# Minibinder variants against an Agenet domain-containing protein

The target was an Agenet domain-containing protein from Pentapetalae.

Target sequence: MTTSEDEQSKVSCNKGRFMKGDLVEVCSDEDGFQGAWFAATVIEQVSSGNLMIQYKSLRNDEDTDFLTEVVDSNHIRPHPGQEAVDHYRELEEVDALYNDGWWVGVISKVIGKQKYEVYFRGTDEEMVFKQSDLRRHQEWISGKWVSSNLVDIFKK

Starting binder: RKIELEELSKAFLKIMAGRFLPEEYRERVRAAKTKEEIIALFREAYEASEGTSRRERLDRHFVFEQ

Modelled complex:
């Protein structure tokens, strides 16, 4: 009954069950969206394994409200907890806030003044981000957060 | 699989345009009012990309076939 078990038991023990009002992130299996997570709030359970969510920043086609969608449990995760980060290192895997989503990339250059160049494999592009628009990359695997520290793996 | 542009909402079309279209399209994408306008920008950029690495990237991720 540890702290981590309590958080995981609400998600993993209930087969990824989420409650109305939960802050979550959603993804897509389509190729262009690989590595991207979009913040949303759970609105209601539609059926077993399917939830209606409302995106926090993406709007519907009419621009009248935030977009809602029905998603299955394979495309949803809790909003990750994020510790304050003093700085990022080259080759560290990060998520960059870009076009209302968090996109996985790798720090390719430390520019200074809390600015970083981030490389994105999917588009083979580099873009500059403020430190405040970055977070450490984490994976949601089997109901548990797993951090990847590529700096320690690829220092060679 | 590959993305079919007509299946995306306008919000996701704008996201994909920002990721995959050349920088000169960004103002036109931002100003677009309908998803059909954004899809037209994708097709314009695709036709203009012939023989470039951008064409290969676009073909890898999106369906442009008739």
């Amino acid at each position: 009954m540890t702290t981590s078990e309590d958080e995981q038991s609400k998600v993993s023990c209930n087969k990824g069950r989420f409650m109305k009002g939960d802050l979550v992130e959603v993804c897509s299996d389509e190729d262009g969206f690989q590595g991207a997570w979009f913040a949303a709030t759970v609105i209601e359970q539609v059926s077993s394994g399917n939830l209606m969510i409302q995106y926090k920043s993406l709007r519907n086609d009419e621009d009248t409200d935030f977009l809602t969608e029905v998603v299955d449990s394979n495309h949803i995760r809790p909003h990750p907890g994020q510790e304050a980060v003093d700085h990022y290192r080259e080759l560290e895997e990060v998520d960059a806030l870009y076009n209302d989503g968090w996109w996985v990339g790798v720090i390719s250059k430390v520019i200074g003044k809390q600015k970083y160049e981030v490389y994105f494999r999917g588009t083979d592009e580099e873009m500059v981000f403020k430190q405040s628009d970055l977070r450490r990359h984490q994976e949601w695997i089997s109901g548990k957060w797993v951090s990847s520290n590529l700096v320690d793996i690829f220092k060679k | 699989r590959k993305i079919e542009l007509e299946e995306l909402s306008k919000a996701f079309l704008k996201i994909m345009a920002g990721r995959f279209l050349p920088e000169e399209y960004r103002e036109r994408v931002r100003a677009a009012k309908t998803k059909e306008e954004i899809i037209a920008l994708f097709r314009e950029a695709y036709e203009a990309s012939e023989g470039t690495s951008r064409r290969e990237r676009l073909d890898r991720h999106f369906v442009f076939e008739q």

All structures and binding outcomes described here were computed predictions, not measurements.

## 1. F12->W, K14->R, G18->N

Predicted affinity increased with F12->W, K14->R and G18->N, all in the binder's first helix. W12 kept the phenylalanine's packing against target F33, F38, Y55, L58 and L67 and added a hydrogen bond to E69, as an indole NH can. N18 hydrogen-bonded to target N99, which glycine had only grazed, while R14 stayed as marginal as the lysine. Either new bond may have helped, but neither was isolated. This variant became the template.

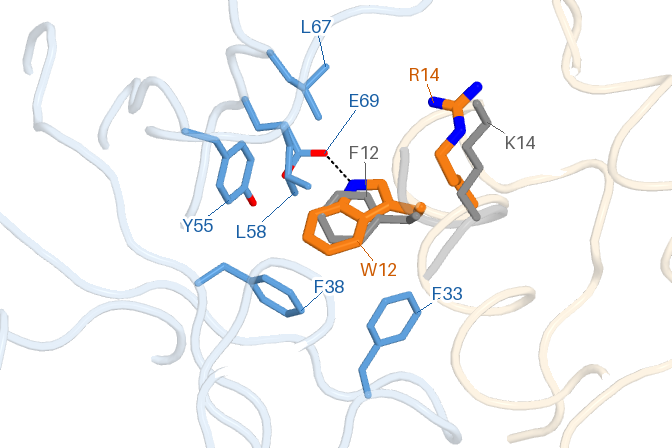
F12->W and K14->R near target F33, F38, Y55, L58, L67 and E69, with old side chains gray, new ones orange and target residues blue. Each close-up shows one of several predicted models, with close polar atoms joined by dashes; the text counts only contacts that most of the models share.

## 2. H61->Y

H61->Y, in the binder's fourth helix, was predicted to strengthen binding. Histidine had rested against target D31. Tyrosine kept that contact, added packing on G32 and hydrogen-bonded to the backbone of G122. Its longer reach and hydroxyl probably let it engage both target loops. Y61 joined the template.

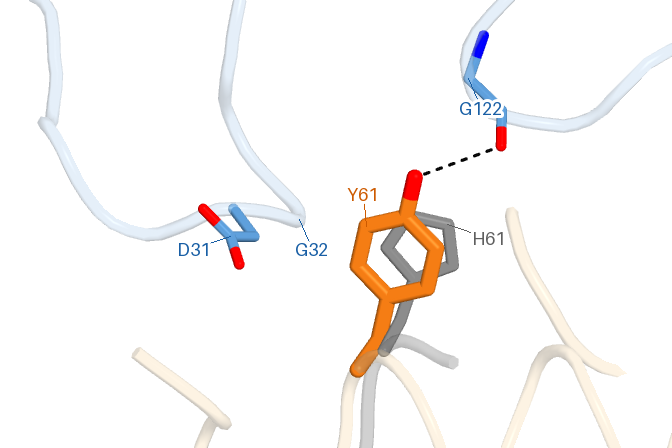
H61->Y beside target D31, G32 and G122.

## 3. N18->D, R19->Q, Y61->L

The variant with N18->D, R19->Q and Y61->L came out far behind in the prediction. D18 still bonded to target N99, and binder R14 gained a bond there too. However, Q19 kept only the packing on target W103, losing arginine's contact with T123 and its hydrogen bond to the G32 backbone. L61 retained only D31. Two lost backbone bonds were a plausible cause, and the template stayed unchanged.

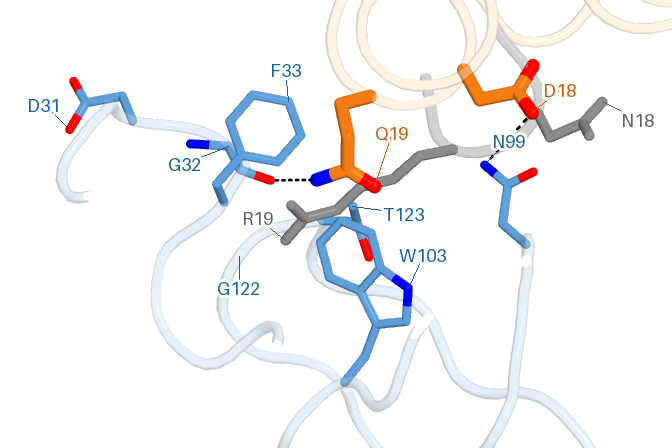
R19->Q and N18->D with target D31, G32, F33, N99, W103, G122 and T123.

## 4. R1->Q, I15->L, Y61->H

Together, R1->Q, I15->L and Y61->H were predicted to destabilize the complex severely, leaving no reliable binding mode. In the template, R1 only brushed target D31, whereas I15 lay against F38, L58, N99 and W103, with a backbone hydrogen bond to N99. Leucine's different branching may have fitted poorly there, but the variant also undid the favorable tyrosine at 61. None of these replacements was kept.

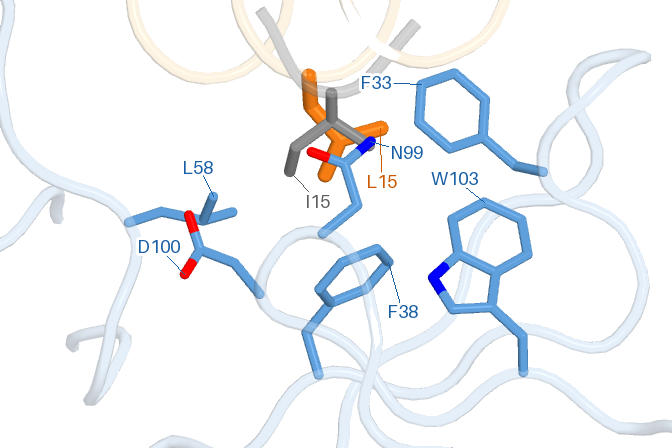
I15->L among target F33, F38, L58, N99, D100 and W103.

## 5. K10->E, M16->A, R57->Q

Predicted affinity decreased sharply with K10->E, M16->A and R57->Q, and the binder could not be placed with confidence. K10 had formed a salt bridge with target D63 and a backbone hydrogen bond with D61, so glutamate would bring negative charge to an acidic loop. Alanine would lack M16's reach to target G32 and F33, and glutamine might miss R57's bond to the T123 backbone. Any of these could have contributed, and the template was retained.

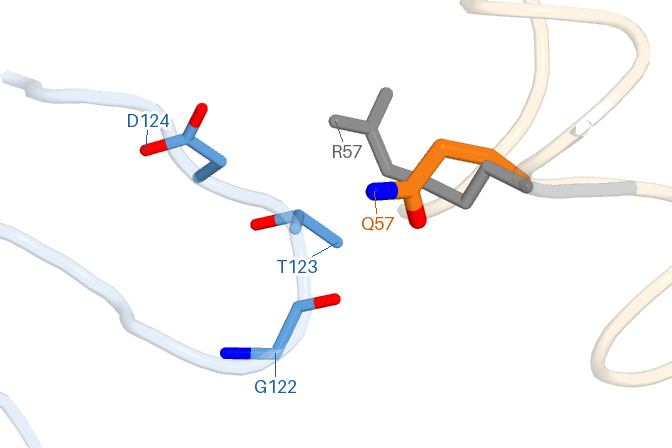
R57->Q near target G122, T123 and D124, with the variant laid onto the template's pose.

## 6. R1->E, N18->T, Y61->V

R1->E, N18->T and Y61->V were predicted to weaken binding. The binder's first residue remained peripheral, grazing target E30 instead of D31. T18 packed against target N99 without asparagine's hydrogen bond, and V61 touched D31 but no longer reached G32 or G122. The missing polar contacts may have explained the decline. The variant was set aside.

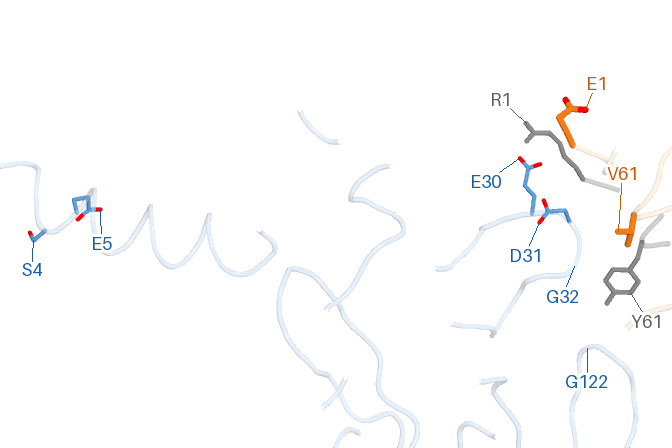
Y61->V and R1->E with target S4, E5, E30, D31, G32 and G122.

## 7. R1->H, I3->K, R19->F

With R1->H, I3->K and R19->F, the variant fell far behind the template in the prediction. H1 made no lasting contact, and K3, in the binder's opening loop, traded packing on target F33 for a salt bridge with E30. F19 lay against target Y98, W103 and T123 but could not supply arginine's hydrogen bond to G32. Binder M16 also lost G32, and R57 lost T123. The new salt bridge and aromatic packing apparently did not offset these losses, and nothing was carried forward.

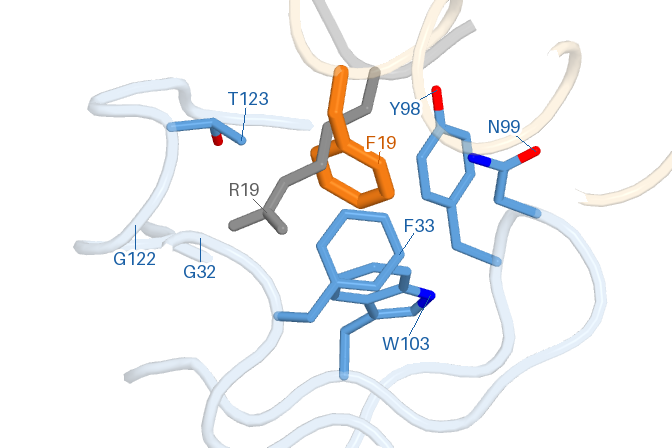
R19->F among target G32, F33, Y98, N99, W103, G122 and T123.

## 8. L8->F, K10->E, A11->S

Combining L8->F, K10->E and A11->S caused a large decrease in predicted affinity, with no dependable docked structure. L8 had only skimmed target E30, while A11 packed against L58, a nonpolar partner less suited to serine. Charge reversal beside target D61 and D63 was again a suspect, though again not tested alone. The template stood.

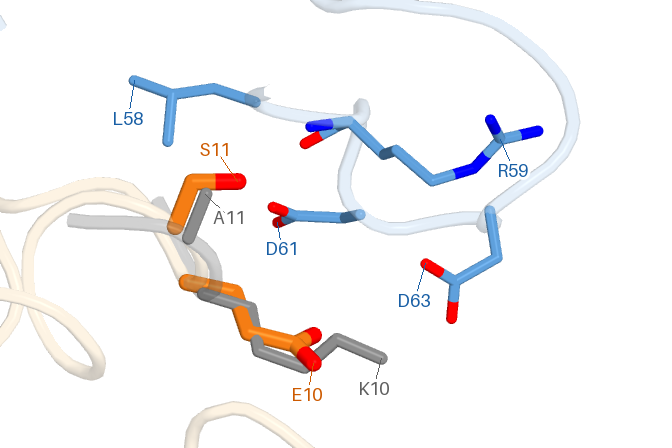
K10->E and A11->S near target L58, R59, D61 and D63, with the variant laid onto the template's pose.

## 9. M16->Y

On its own, M16->Y was predicted to weaken binding greatly. Methionine had packed on target G32 and F33, but tyrosine kept only F33. Although binder I15 gained contact with F33, R57 and Y61 lost their hydrogen bonds to the target backbone at T123 and G122. The bulky ring may have disturbed the fit enough to loosen the fourth helix's hold. M16 was kept.

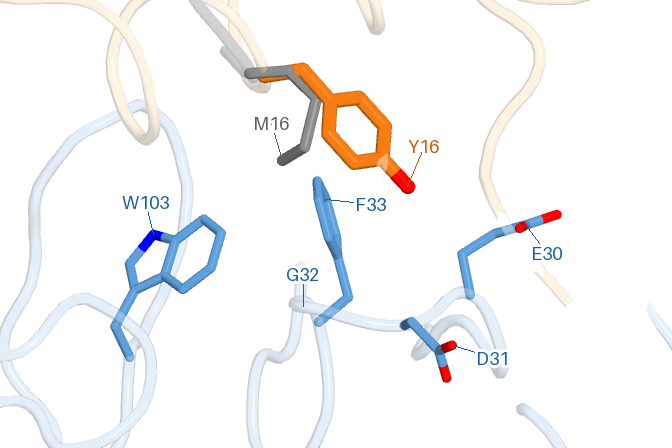
M16->Y beside target E30, D31, G32, F33 and W103.

## 10. W12->M

W12->M left predicted affinity about the same. Methionine packed on target F33 and L58 but gave up F38, Y55, L67 and the hydrogen bond to E69, while binder E7 moved near the like-charged target E30. The contacts did not explain this tolerance, which cautioned against crediting tryptophan alone for the first variant's gain. W12 remained in the template.

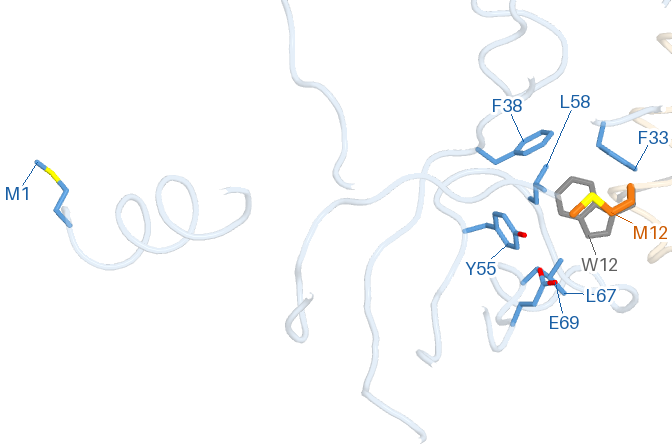
W12->M with target M1, F33, F38, Y55, L58, L67 and E69.

## 11. L8->V

The loop replacement L8->V was predicted to destabilize the complex. Leucine's faint contact with target E30 disappeared, which seemed too little to explain the result. Elsewhere, binder I15 gained target F33, but M16 lost G32 and R57 lost both its packing and its hydrogen bond at T123. The effect may therefore have been indirect, through how the binder sat. Leucine was retained.

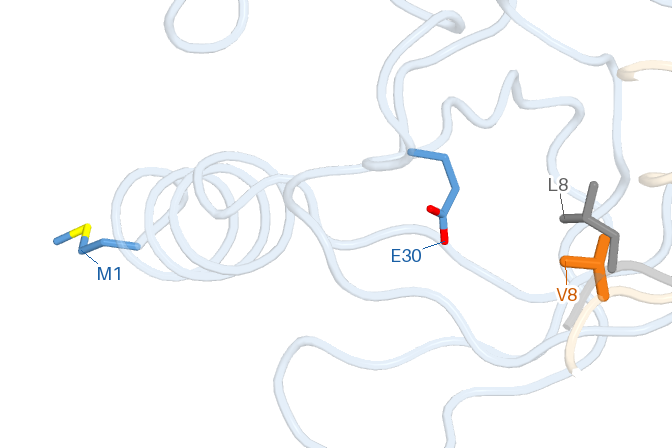
L8->V near target M1 and E30.

## 12. S9->A, K10->L, R19->T

Predicted affinity dropped steeply with S9->A, K10->L and R19->T, and no trustworthy pose emerged. S9 had made only glancing contact with target D61 and L67. Leucine could not reproduce K10's salt bridge with target D63, and threonine was probably too short to span G32, W103 and T123 as R19 had. Removing two positive charges facing an acidic target may also have hurt. The variant was discarded.

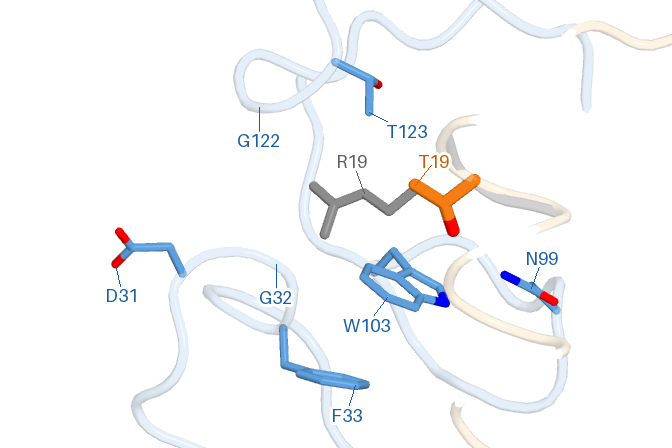
R19->T near target D31, G32, F33, N99, W103, G122 and T123, with the variant laid onto the template's pose.

## 13. R1->F, W12->I, R14->H

R1->F, W12->I and R14->H came out far behind in the prediction, without a credible bound arrangement. R1 had contributed little contact, but in the template's model R14 now formed a salt bridge with target D100, which mostly neutral histidine would struggle to keep. Beta-branched isoleucine might also have suited the hydrophobic patch around target L58 less well than tryptophan or flexible methionine. The causes could not be separated, and the template was kept.

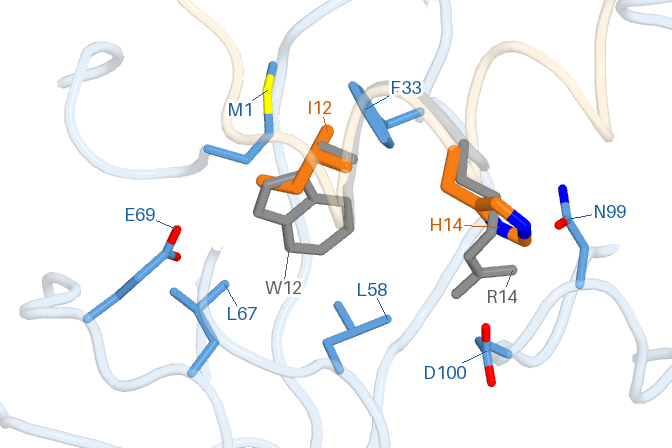
W12->I and R14->H near target M1, F33, L58, L67, E69, N99 and D100, with the variant laid onto the template's pose.

## 14. R1->Y, I15->L, R19->E

Binding was predicted to weaken drastically with R1->Y, I15->L and R19->E, and the binder's position became uncertain. Beyond the peripheral change at R1, leucine again altered the shape facing target F38, L58 and W103. Glutamate at 19 reversed the charge and could not donate arginine's hydrogen bond to the target's G32 backbone. Either could have been responsible, and the template did not change.

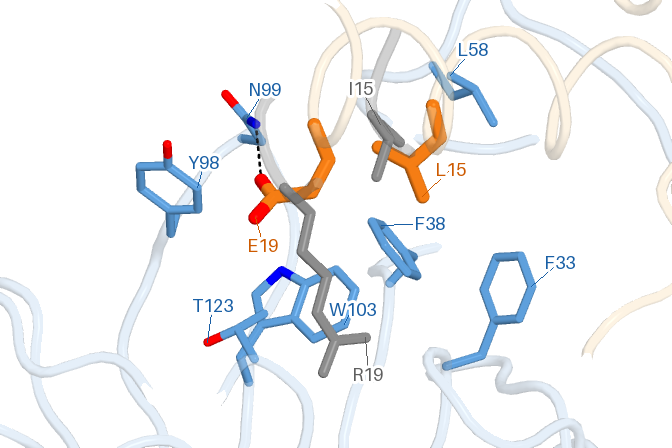
R19->E and I15->L with target F33, F38, L58, Y98, N99, W103 and T123.

## 15. F20->V, E23->R, Y61->M

F20->V, E23->R and Y61->M were predicted to stabilize the complex. In the binder's second helix, E23 had made no persistent contact, whereas R23 hydrogen-bonded to the backbone of target D124 and packed on E125. V20 gave up phenylalanine's contacts with target G32 and T123, and M61 kept only D31.

The pose also shifted. Binder S9 gained target L67, and I15 gained F33 and D100 while losing its packing on N99. W12 left F33 and M16 left G32. Exchanging a negative charge for a positive one near two acidic residues was a plausible source of the gain, though it was not isolated. This variant became the template.

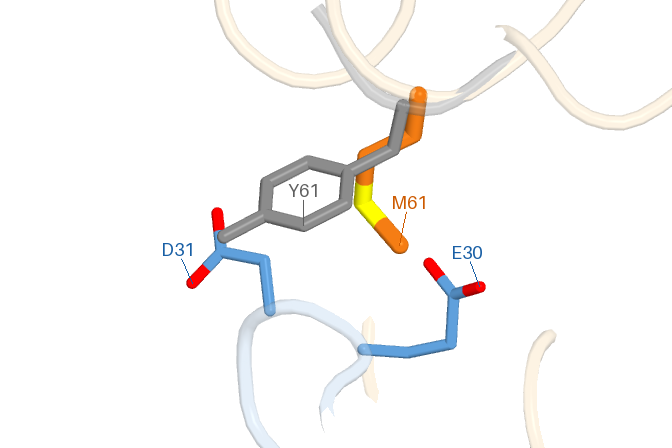
Y61->M near target E30 and D31, with the old binder laid onto the new pose.

## 16. I15->A

Predicted affinity decreased with I15->A. Isoleucine had packed against target F33, F38, L58, D100 and W103 and made a backbone hydrogen bond to N99, but alanine kept only F33. The binder shifted, gaining contacts from I3 and L8 to target residues 30 to 32 while losing others, including K10's backbone bond to D61. A methyl group was probably too small to fill this largely hydrophobic site, and I15 was retained.

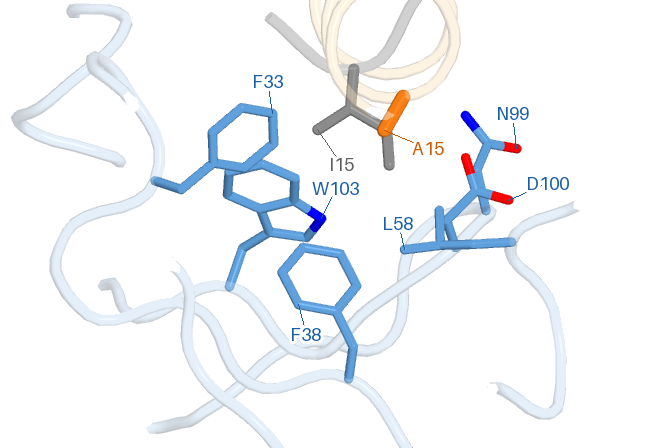
I15->A among target F33, F38, L58, N99, D100 and W103.

## Final design and the target's preferences

Variant 15 was the best overall, far ahead of the start in the prediction and with a confidently modelled interface. It carried F12->W, K14->R, G18->N, F20->V, E23->R and H61->M.

Final binder: RKIELEELSKAWLRIMANRVLPREYRERVRAAKTKEEIIALFREAYEASEGTSRRERLDRMFVFEQ

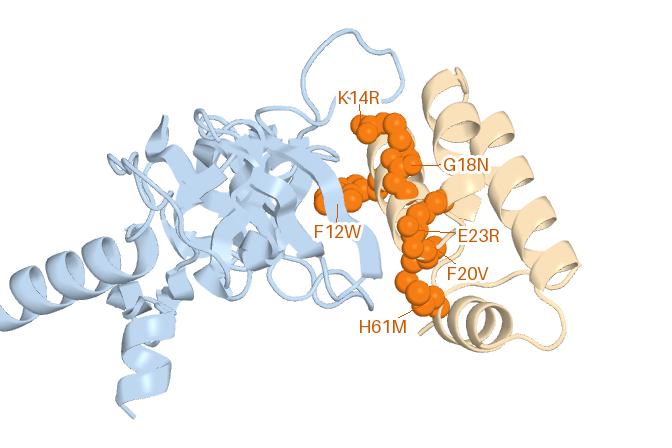
The whole final complex, with the target pale blue, the binder pale orange and side chains that differ from the start as orange spheres.

The predictions favored a hydrophobic face on the binder's first helix, covering target F33, F38, Y55, L58 and W103. Isoleucine suited position 15 better than alanine, and flexible methionine suited 16 much better than tyrosine. Position 12 accepted tryptophan or methionine. Leucine was preferred to valine at 8 despite little direct contact.

Around this core, the predictions favored positive side chains facing the target's acidic residues. In the final model, binder K10 paired with D63, R14 with D100, R26 with E125, K35 with D61, and R57 and R60 with D31. Binder R19 hydrogen-bonded to G32 and Y98, R23 to the D124 backbone, and N18 to N99. At position 61, tyrosine outperformed histidine, yet methionine served in the shifted pose.

The clearest changes to avoid were alanine at 15, tyrosine at 16 and valine at 8. Every variant that replaced K10 or R19, or put leucine at 15, also fared far worse, although always alongside other replacements. The predictions thus favored keeping the core's shape intact and surrounding it with long, basic hydrogen-bond donors.